Reading side-chain edits in a minibinder designed against YqeK

The target is YqeK, a symmetrical bis(5'-nucleosyl)-tetraphosphatase from an uncultured Megasphaera species, possibly shown here as a single domain: MHDAAKQMDLPAMQKLAWRSFGSTLPDTIVSIGSLLHGYAAVTIAREQYGIDDADLLASLAHHTTGAEHMSLLEKIIFMADYIEVNRDFDGVDKLRRLAAEDLDKAVLAGYDSTIFHLLEQGKTIYVGTVANRNAHILSMKKDRTHHG

The starting design is a 72-residue minibinder: MTDKEAIELIIAEAIIILNGEESDEEIKEKMLKSMEKVLGPETAKKIVENSDDPAMIIIIFLYAEYKNYEKQ

The site on the target is mostly helical. It offers a hydrophobic surface that includes Leu56, Leu60, Leu72, Leu73, Ile76, Ile77 and Ile83, together with polar and aromatic residues such as His37, Tyr49, Glu84, Arg87 and Arg96. The binder faces it mainly with its first and fourth helices. All structures and effects on binding described here are inferred by computation, and none has been observed in an experiment. Each trial edits the binder, starting from the best design so far, and is compared with that design.

Trial 1. The edit is arginine in place of Ser51, a binder loop residue that only grazes the target's Tyr49. The result is a large predicted loss, and the edit is dropped. The variant yields no reliable bound arrangement, so its contacts cannot be read. A long, charged side chain may not fit where the small serine sits, or may disturb the loop.

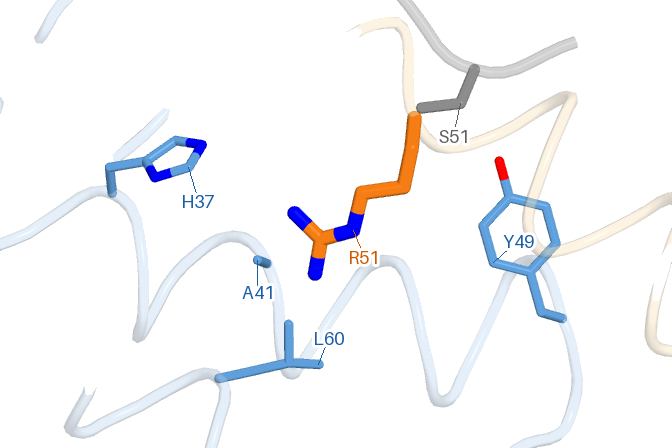
Arginine (orange) in place of Ser51 (gray), laid onto the earlier design's pose, with the target's His37, Ala41, Tyr49 and Leu60 in blue. These views use one predicted model apiece and draw its polar contacts as dashes; the text follows the consensus of the predictions, so the two can differ.

Trial 2. Serine goes in place of Asn19, in the first helix, where the asparagine has no consistent contact with the target. The prediction is essentially unchanged, and Asn19 stays. The serine brushes the target's Arg87, and the binder's Asp3 picks up a contact with the target's Leu72. Exchanging small polar residues at the rim probably alters little of importance.

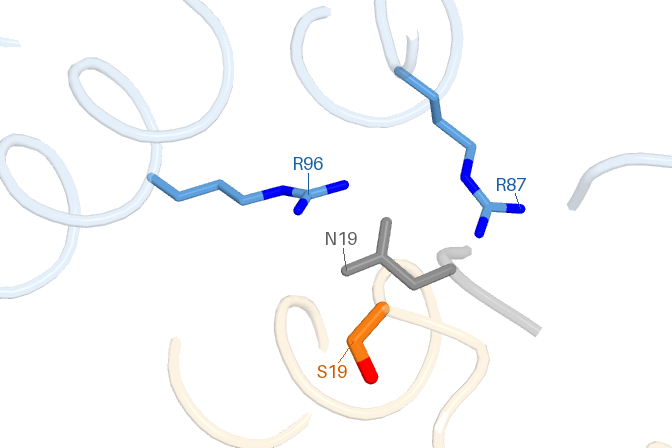
Serine in place of Asn19, with the target's Arg87 and Arg96.

Trial 3. Three edits come together: tyrosine in place of Glu8, serine in place of Ile11 and leucine in place of Ile59. In the first helix, Glu8 lies against the target's Ala100 and Ile11 against its Ala99, while Ile59, in the fourth helix, meets the target's Leu60, His63 and Ile77. The variant comes out behind in the prediction and is set aside. Tyr8 spreads across the target's Ala100, Glu101 and Asp102 and hydrogen bonds to the backbone of its Leu103. Leu59 keeps the same partners, but Ser11 hardly reaches the target's Ile76. The binder's Ile60 and Tyr66 also lose the target's Leu56 and Leu72, respectively. Removing hydrophobic bulk at position 11 is a plausible cost, although the edits cannot be judged separately.

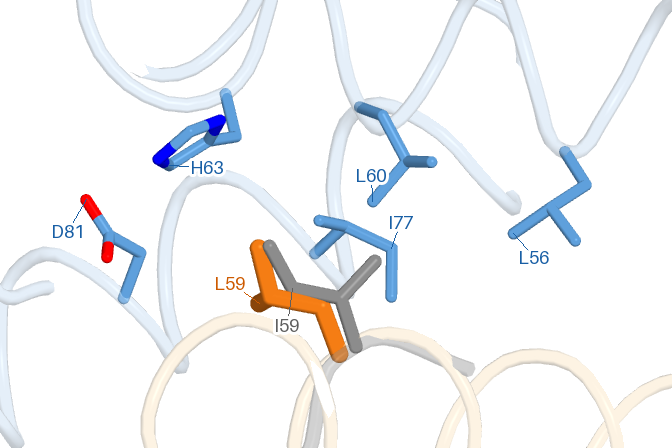
Leucine in place of Ile59, with the target's Leu56, Leu60, His63, Ile77 and Asp81.

Trial 4. This trial puts valine in place of Ile47, which rests on the target's Tyr49 from the third helix. The edit is predicted to be tolerated, with no advantage, and is not kept. Valine still meets the ring, and the binder's Thr43, Met56 and Ile60 add contacts with the target's Ile51, Leu60 and Tyr49, respectively. Either branched side chain seems sufficient here.

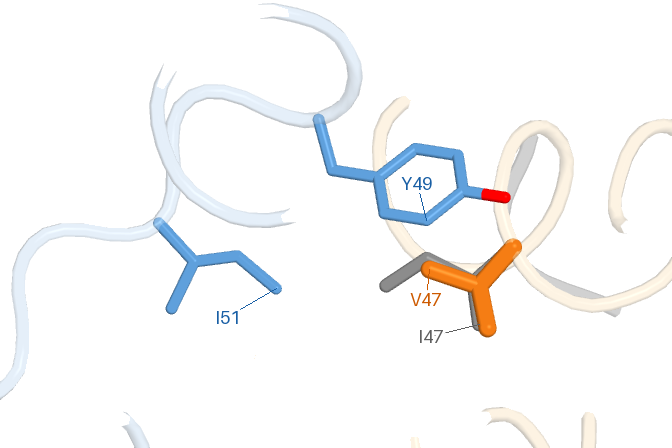
Valine in place of Ile47, with the target's Tyr49 and Ile51.

Trial 5. Histidine is tried in place of the binder's Asp53, a loop residue that lies against the target's His37 and hydrogen bonds to it. The predicted effect is negative, so the aspartate remains. His53 leaves that partner for the target's Ile44. Elsewhere, the binder's Ala55 gains the target's Met1, and its Ile15 loses the target's Ile83. A short carboxylate is a good hydrogen-bond acceptor for a histidine, and losing that pairing is the likely cost.

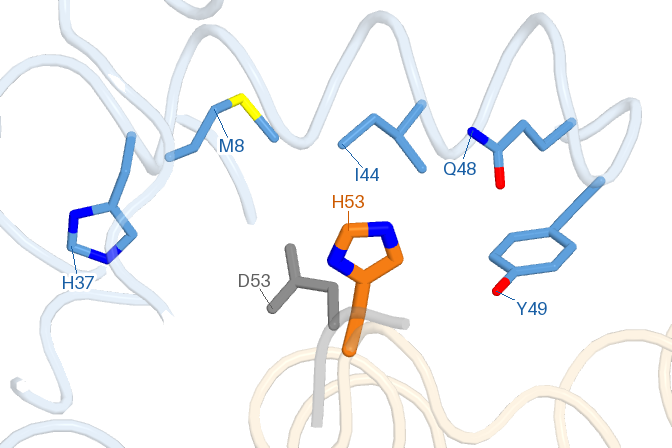
Histidine in place of the binder's Asp53, with the target's Met8, His37, Ile44, Gln48 and Tyr49.

Trial 6. The edit is valine in place of Thr43, a third-helix residue in faint contact with the target's Tyr49. The two designs come out level in the prediction, and the threonine is retained. Valine has nearly the same shape and makes the same faint contact, which suggests that the hydroxyl contributes little to the interface.

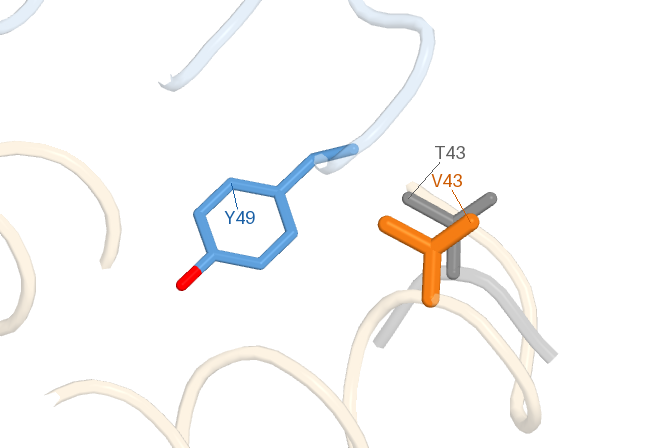
Valine in place of Thr43, beside the target's Tyr49.

Trial 7. This variant has glutamine in place of Ile15, isoleucine in place of Asn50 and arginine in place of Tyr63. Ile15, in the first helix, contacts the target's Ile83 and Arg96, and Asn50, in a loop, skims its Tyr49. Tyr63, in the fourth helix, lies against the target's Asp53, Leu56 and Leu73 and hydrogen bonds to that aspartate. The combination is predicted to be severely damaging and is discarded. No dependable pose emerges. Putting polar or charged groups at two positions that cover hydrophobic surface could account for this, but no single edit can be blamed.

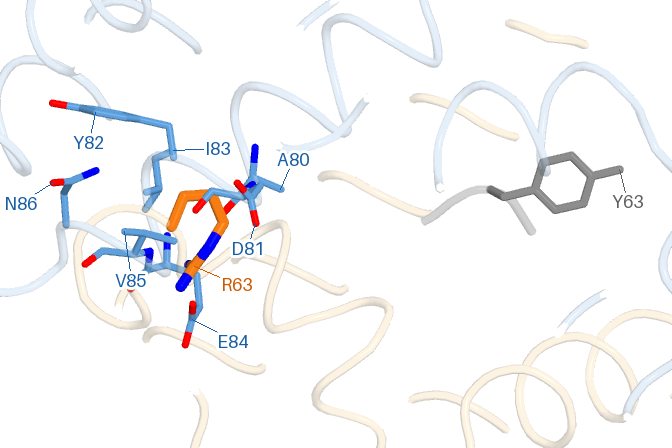
Arginine in place of Tyr63, laid onto the earlier design's pose, with the target's Ala80 through Asn86.

Trial 8. Asparagine goes in place of Lys4, near the start of the first helix, where the lysine lightly touches the target's Ala100 and Glu101. There is no clear predicted gain or loss, and Lys4 stays. Asn4 keeps only a slight contact with the target's Ala100. Despite the nearby glutamate, the positive charge appears to matter little.

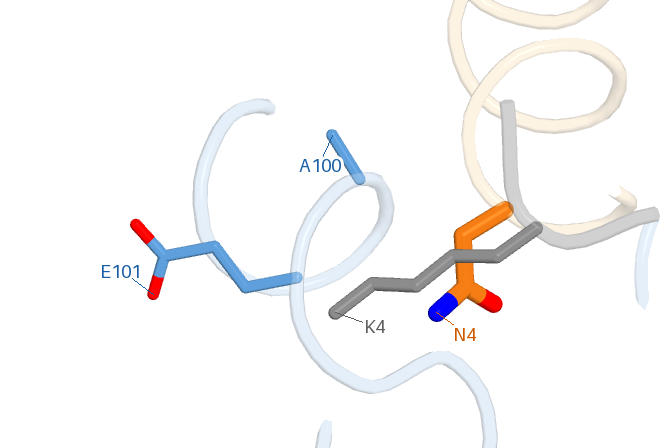
Asparagine in place of Lys4, with the target's Ala100 and Glu101.

Trial 9. Isoleucine is tried in place of Thr43, the residue that just reaches the target's Tyr49. The predicted effect is neutral, and the edit is not adopted. The longer side chain now rests properly against the ring. Taken with the valine result, this suggests that extra hydrophobic contact at this edge is worth little.

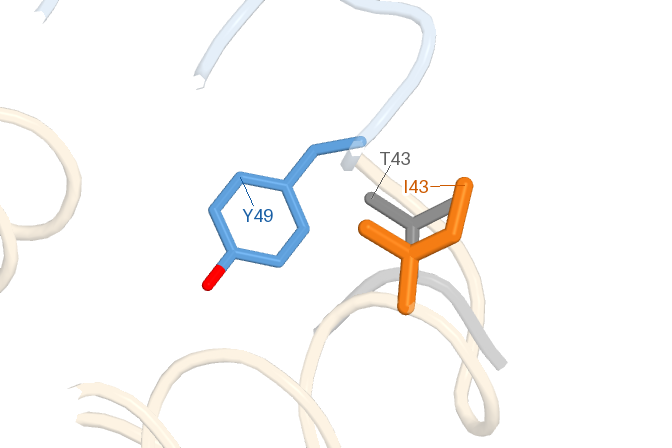
Isoleucine in place of Thr43, beside the target's Tyr49.

Trial 10. The edits are asparagine in place of Glu8, leucine in place of Ile15 and threonine in place of Ser51. The old residues touch, in order, the target's Ala100, its Ile83 and Arg96, and, faintly, its Tyr49. The variant is predicted to be tolerated without moving ahead, so none is carried forward. Asn8 hydrogen bonds to the backbone of the target's Ala100, Leu15 keeps both partners, and Thr51 hydrogen bonds to the target's Tyr49. The binder's Met56 loses the target's Ala41. The new hydrogen bonds may merely replace bonds to water. Unlike arginine, threonine keeps position 51 small, which may be why it is accommodated.

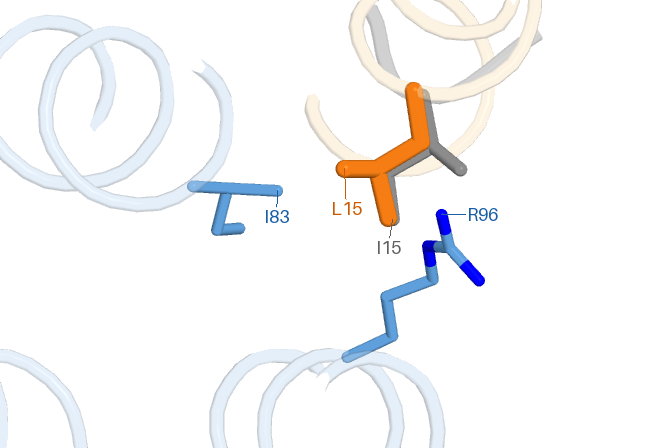
Leucine in place of Ile15, with the target's Ile83 and Arg96.

Trial 11. This trial puts phenylalanine in place of Leu62, a fourth-helix residue in marginal contact with the target's Leu73 and Ala80. The prediction hardly moves, and the leucine stays. The ring settles against the target's Ala80, so there seems to be room for it, but little to earn by filling that room.

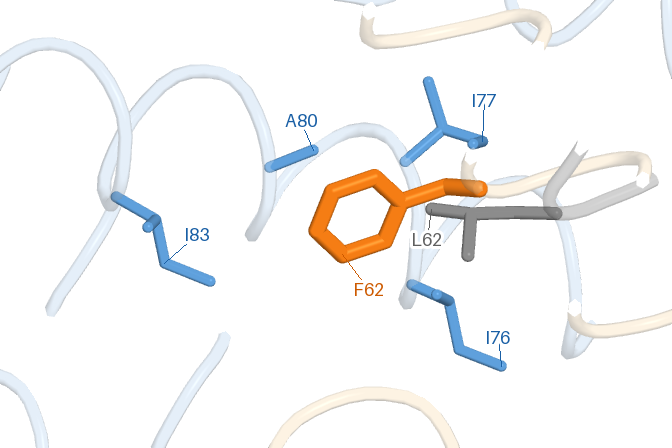
Phenylalanine in place of Leu62, with the target's Ile76, Ile77, Ala80 and Ile83.

Trial 12. The variant carries tryptophan in place of Ile11, tyrosine in place of Asp52 and leucine in place of Ile59. Ile11 contacts the target's Ala99, the loop residue Asp52 has no regular partner, and Ile59 meets the target's Leu60, His63 and Ile77. A predicted loss follows, and all three are dropped. Trp11 reaches the target's Ile76 and Ile83, Tyr52 grazes its Ala4, and Leu59 keeps the same partners. The whole binder shifts: its Leu18 gains the target's Ile83, while its Ile15 loses that residue and its Glu8 loses the target's Ala100. The bulky tryptophan may displace the first helix, though Leu59, also present in trial 3, could contribute.

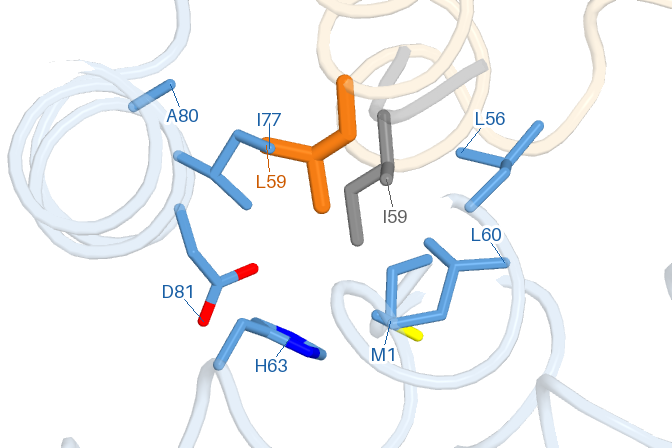
Leucine in place of Ile59, with target residues including Leu56, Leu60, His63, Ile77 and Asp81.

Trial 13. Alanine goes in place of Tyr66, whose ring covers the target's Leu72 and Leu73 from the fourth helix. This design comes out behind in the prediction, and Tyr66 is kept. The alanine scarcely reaches the target's Leu73. Because the edit stands alone, it gives good reason to think that covering this leucine pair supports predicted binding.

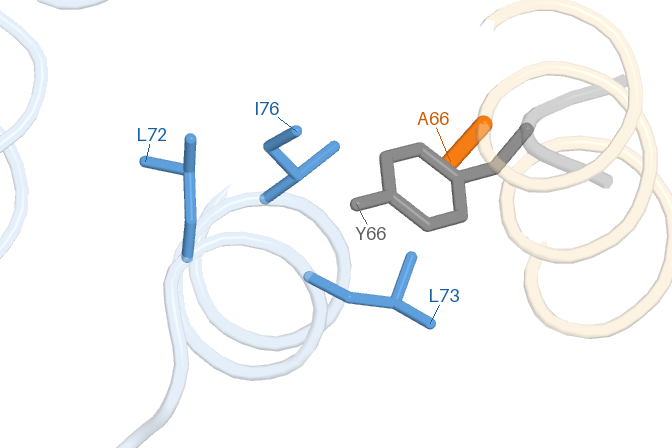
Alanine in place of Tyr66, with the target's Leu72, Leu73 and Ile76.

Trial 14. The edits are leucine in place of Ile11, glutamate in place of Ala55 and methionine in place of Ile59. Ile11 lies against the target's Ala99, Ala55 in the fourth helix brushes its His37, and Ile59 contacts its Leu60, His63 and Ile77. Together they give a large predicted gain, and the variant becomes the best design so far. Leu11 now meets the target's Met79, Ala80 and Arg96. Glu55 rests on the target's His37, though close to the like charges of its Asp81 and Glu84, and Met59 keeps the old partners. The binder's Ile7 and Ile15 gain the target's Ala99 and Val92, respectively, and its Glu8 forms a salt bridge with the target's Arg96, while its Ile60 loses the target's Leu56. Leucine may seat the first helix better, and flexible methionine may fit its pocket more closely, but the credit belongs to the set.

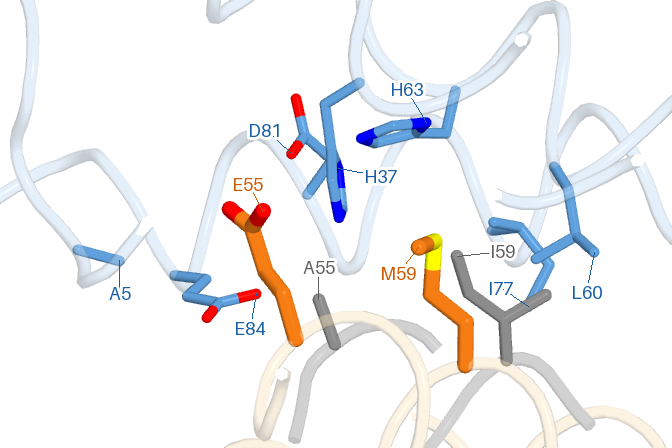
Methionine in place of Ile59 and glutamate in place of Ala55, with target residues including His37, Leu60, His63, Ile77, Asp81 and Glu84.

Trial 15. Phenylalanine is tried in place of Leu18, which lies against the target's Ile83 and Glu84 late in the first helix. The edit is predicted to be advantageous and is carried forward. Phe18 keeps both partners, adds the target's Ala80 and Arg87, and makes a backbone hydrogen bond with that arginine. The broad ring probably covers more of this patch, including the nonpolar stems of its charged side chains.

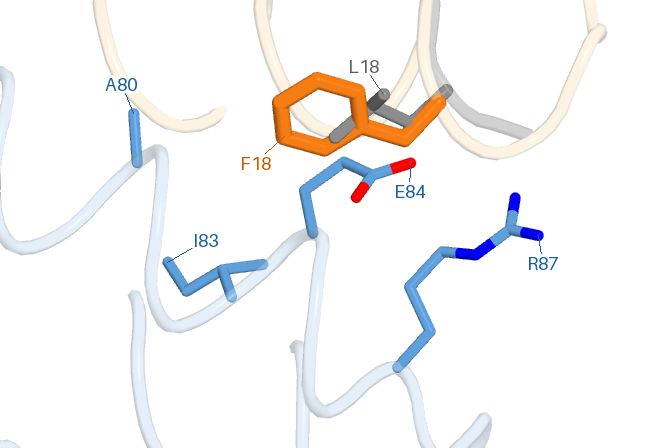
Phenylalanine in place of Leu18, with the target's Ala80, Ile83, Glu84 and Arg87.

Trial 16. The edit is leucine in place of the binder's Asp53, which still touches and hydrogen bonds to the target's His37. The predicted effect is negative, and the aspartate stays. Leu53 turns to the target's Ala41 and Ile44. The binder's Glu55 trades its packing against the target's His37 for a hydrogen bond, and its Leu11 and Met59 gain the target's Ile83 and Asp81, respectively. Its Ile7 loses the target's Leu72, and its Lys46 loses a hydrogen bond to the backbone of the target's Gln48. As with histidine, new packing apparently fails to make up for the aspartate's pairing.

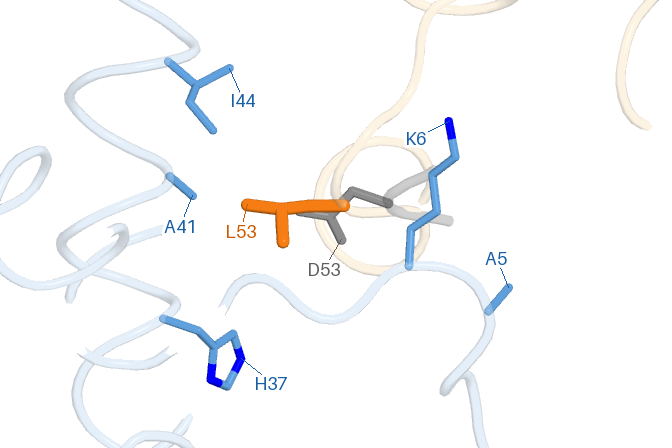
Leucine in place of the binder's Asp53, with the target's Ala5, Lys6, His37, Ala41 and Ile44.

The best design overall comes from trial 15. It carries Leu11, Phe18, Glu55 and Met59, has a confidently modelled interface, and comes out far ahead of the start in the prediction: MTDKEAIELILAEAIIIFNGEESDEEIKEKMLKSMEKVLGPETAKKIVENSDDPEMIIMIFLYAEYKNYEKQ

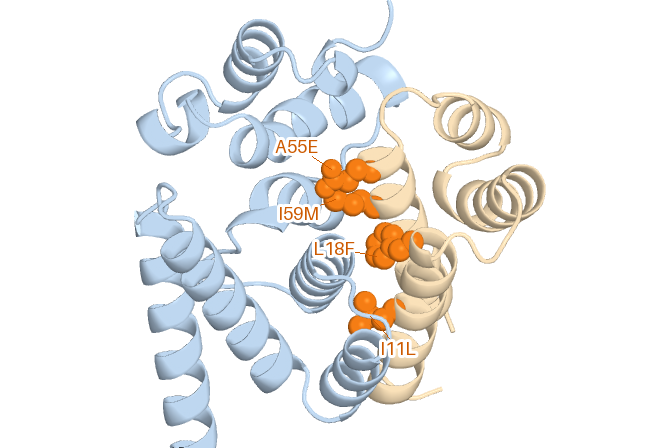
The final complex, with the target in pale blue, the binder in pale orange and the side chains that differ from the start as orange spheres.

Against this target, the predictions favor well-fitted hydrophobic contact along two binder helices. In the first, Ile7 meets the target's Leu72, Ile76, Ala99 and Leu103, Leu11 its Met79 and Ala80, and Ile15 its Val92 and Arg96. Medium aliphatic side chains appear to suit these positions, while position 18 does better with a phenylalanine ring over the target's Ile83 and its neighbors.

In the fourth helix, Met56 covers the target's Ala41, Ile44, Ala45 and Tyr49, and Met59 its Leu60, His63 and Ile77. Tyr63 combines hydrophobic contact with a hydrogen bond to the target's Asp53, and position 66 needs more than alanine to cover the target's Leu72 and Leu73. The clearest polar preference is aspartate at binder position 53, paired with the target's His37. Nearby, the binder's Glu55 touches that histidine and hydrogen bonds to the target's His63, though it lies close to the target's Asp81 and is supported only jointly with Leu11 and Met59.

The predictions argue against arginine at binder position 51, histidine or leucine at 53, and alanine at 66. Serine or tryptophan at 11, leucine at 59, glutamine at 15 and arginine at 63 also deserve caution, although they appear only in combinations. The edits tried alone at positions 4, 19, 43, 47 and 62 make little predicted difference, even when they add a contact.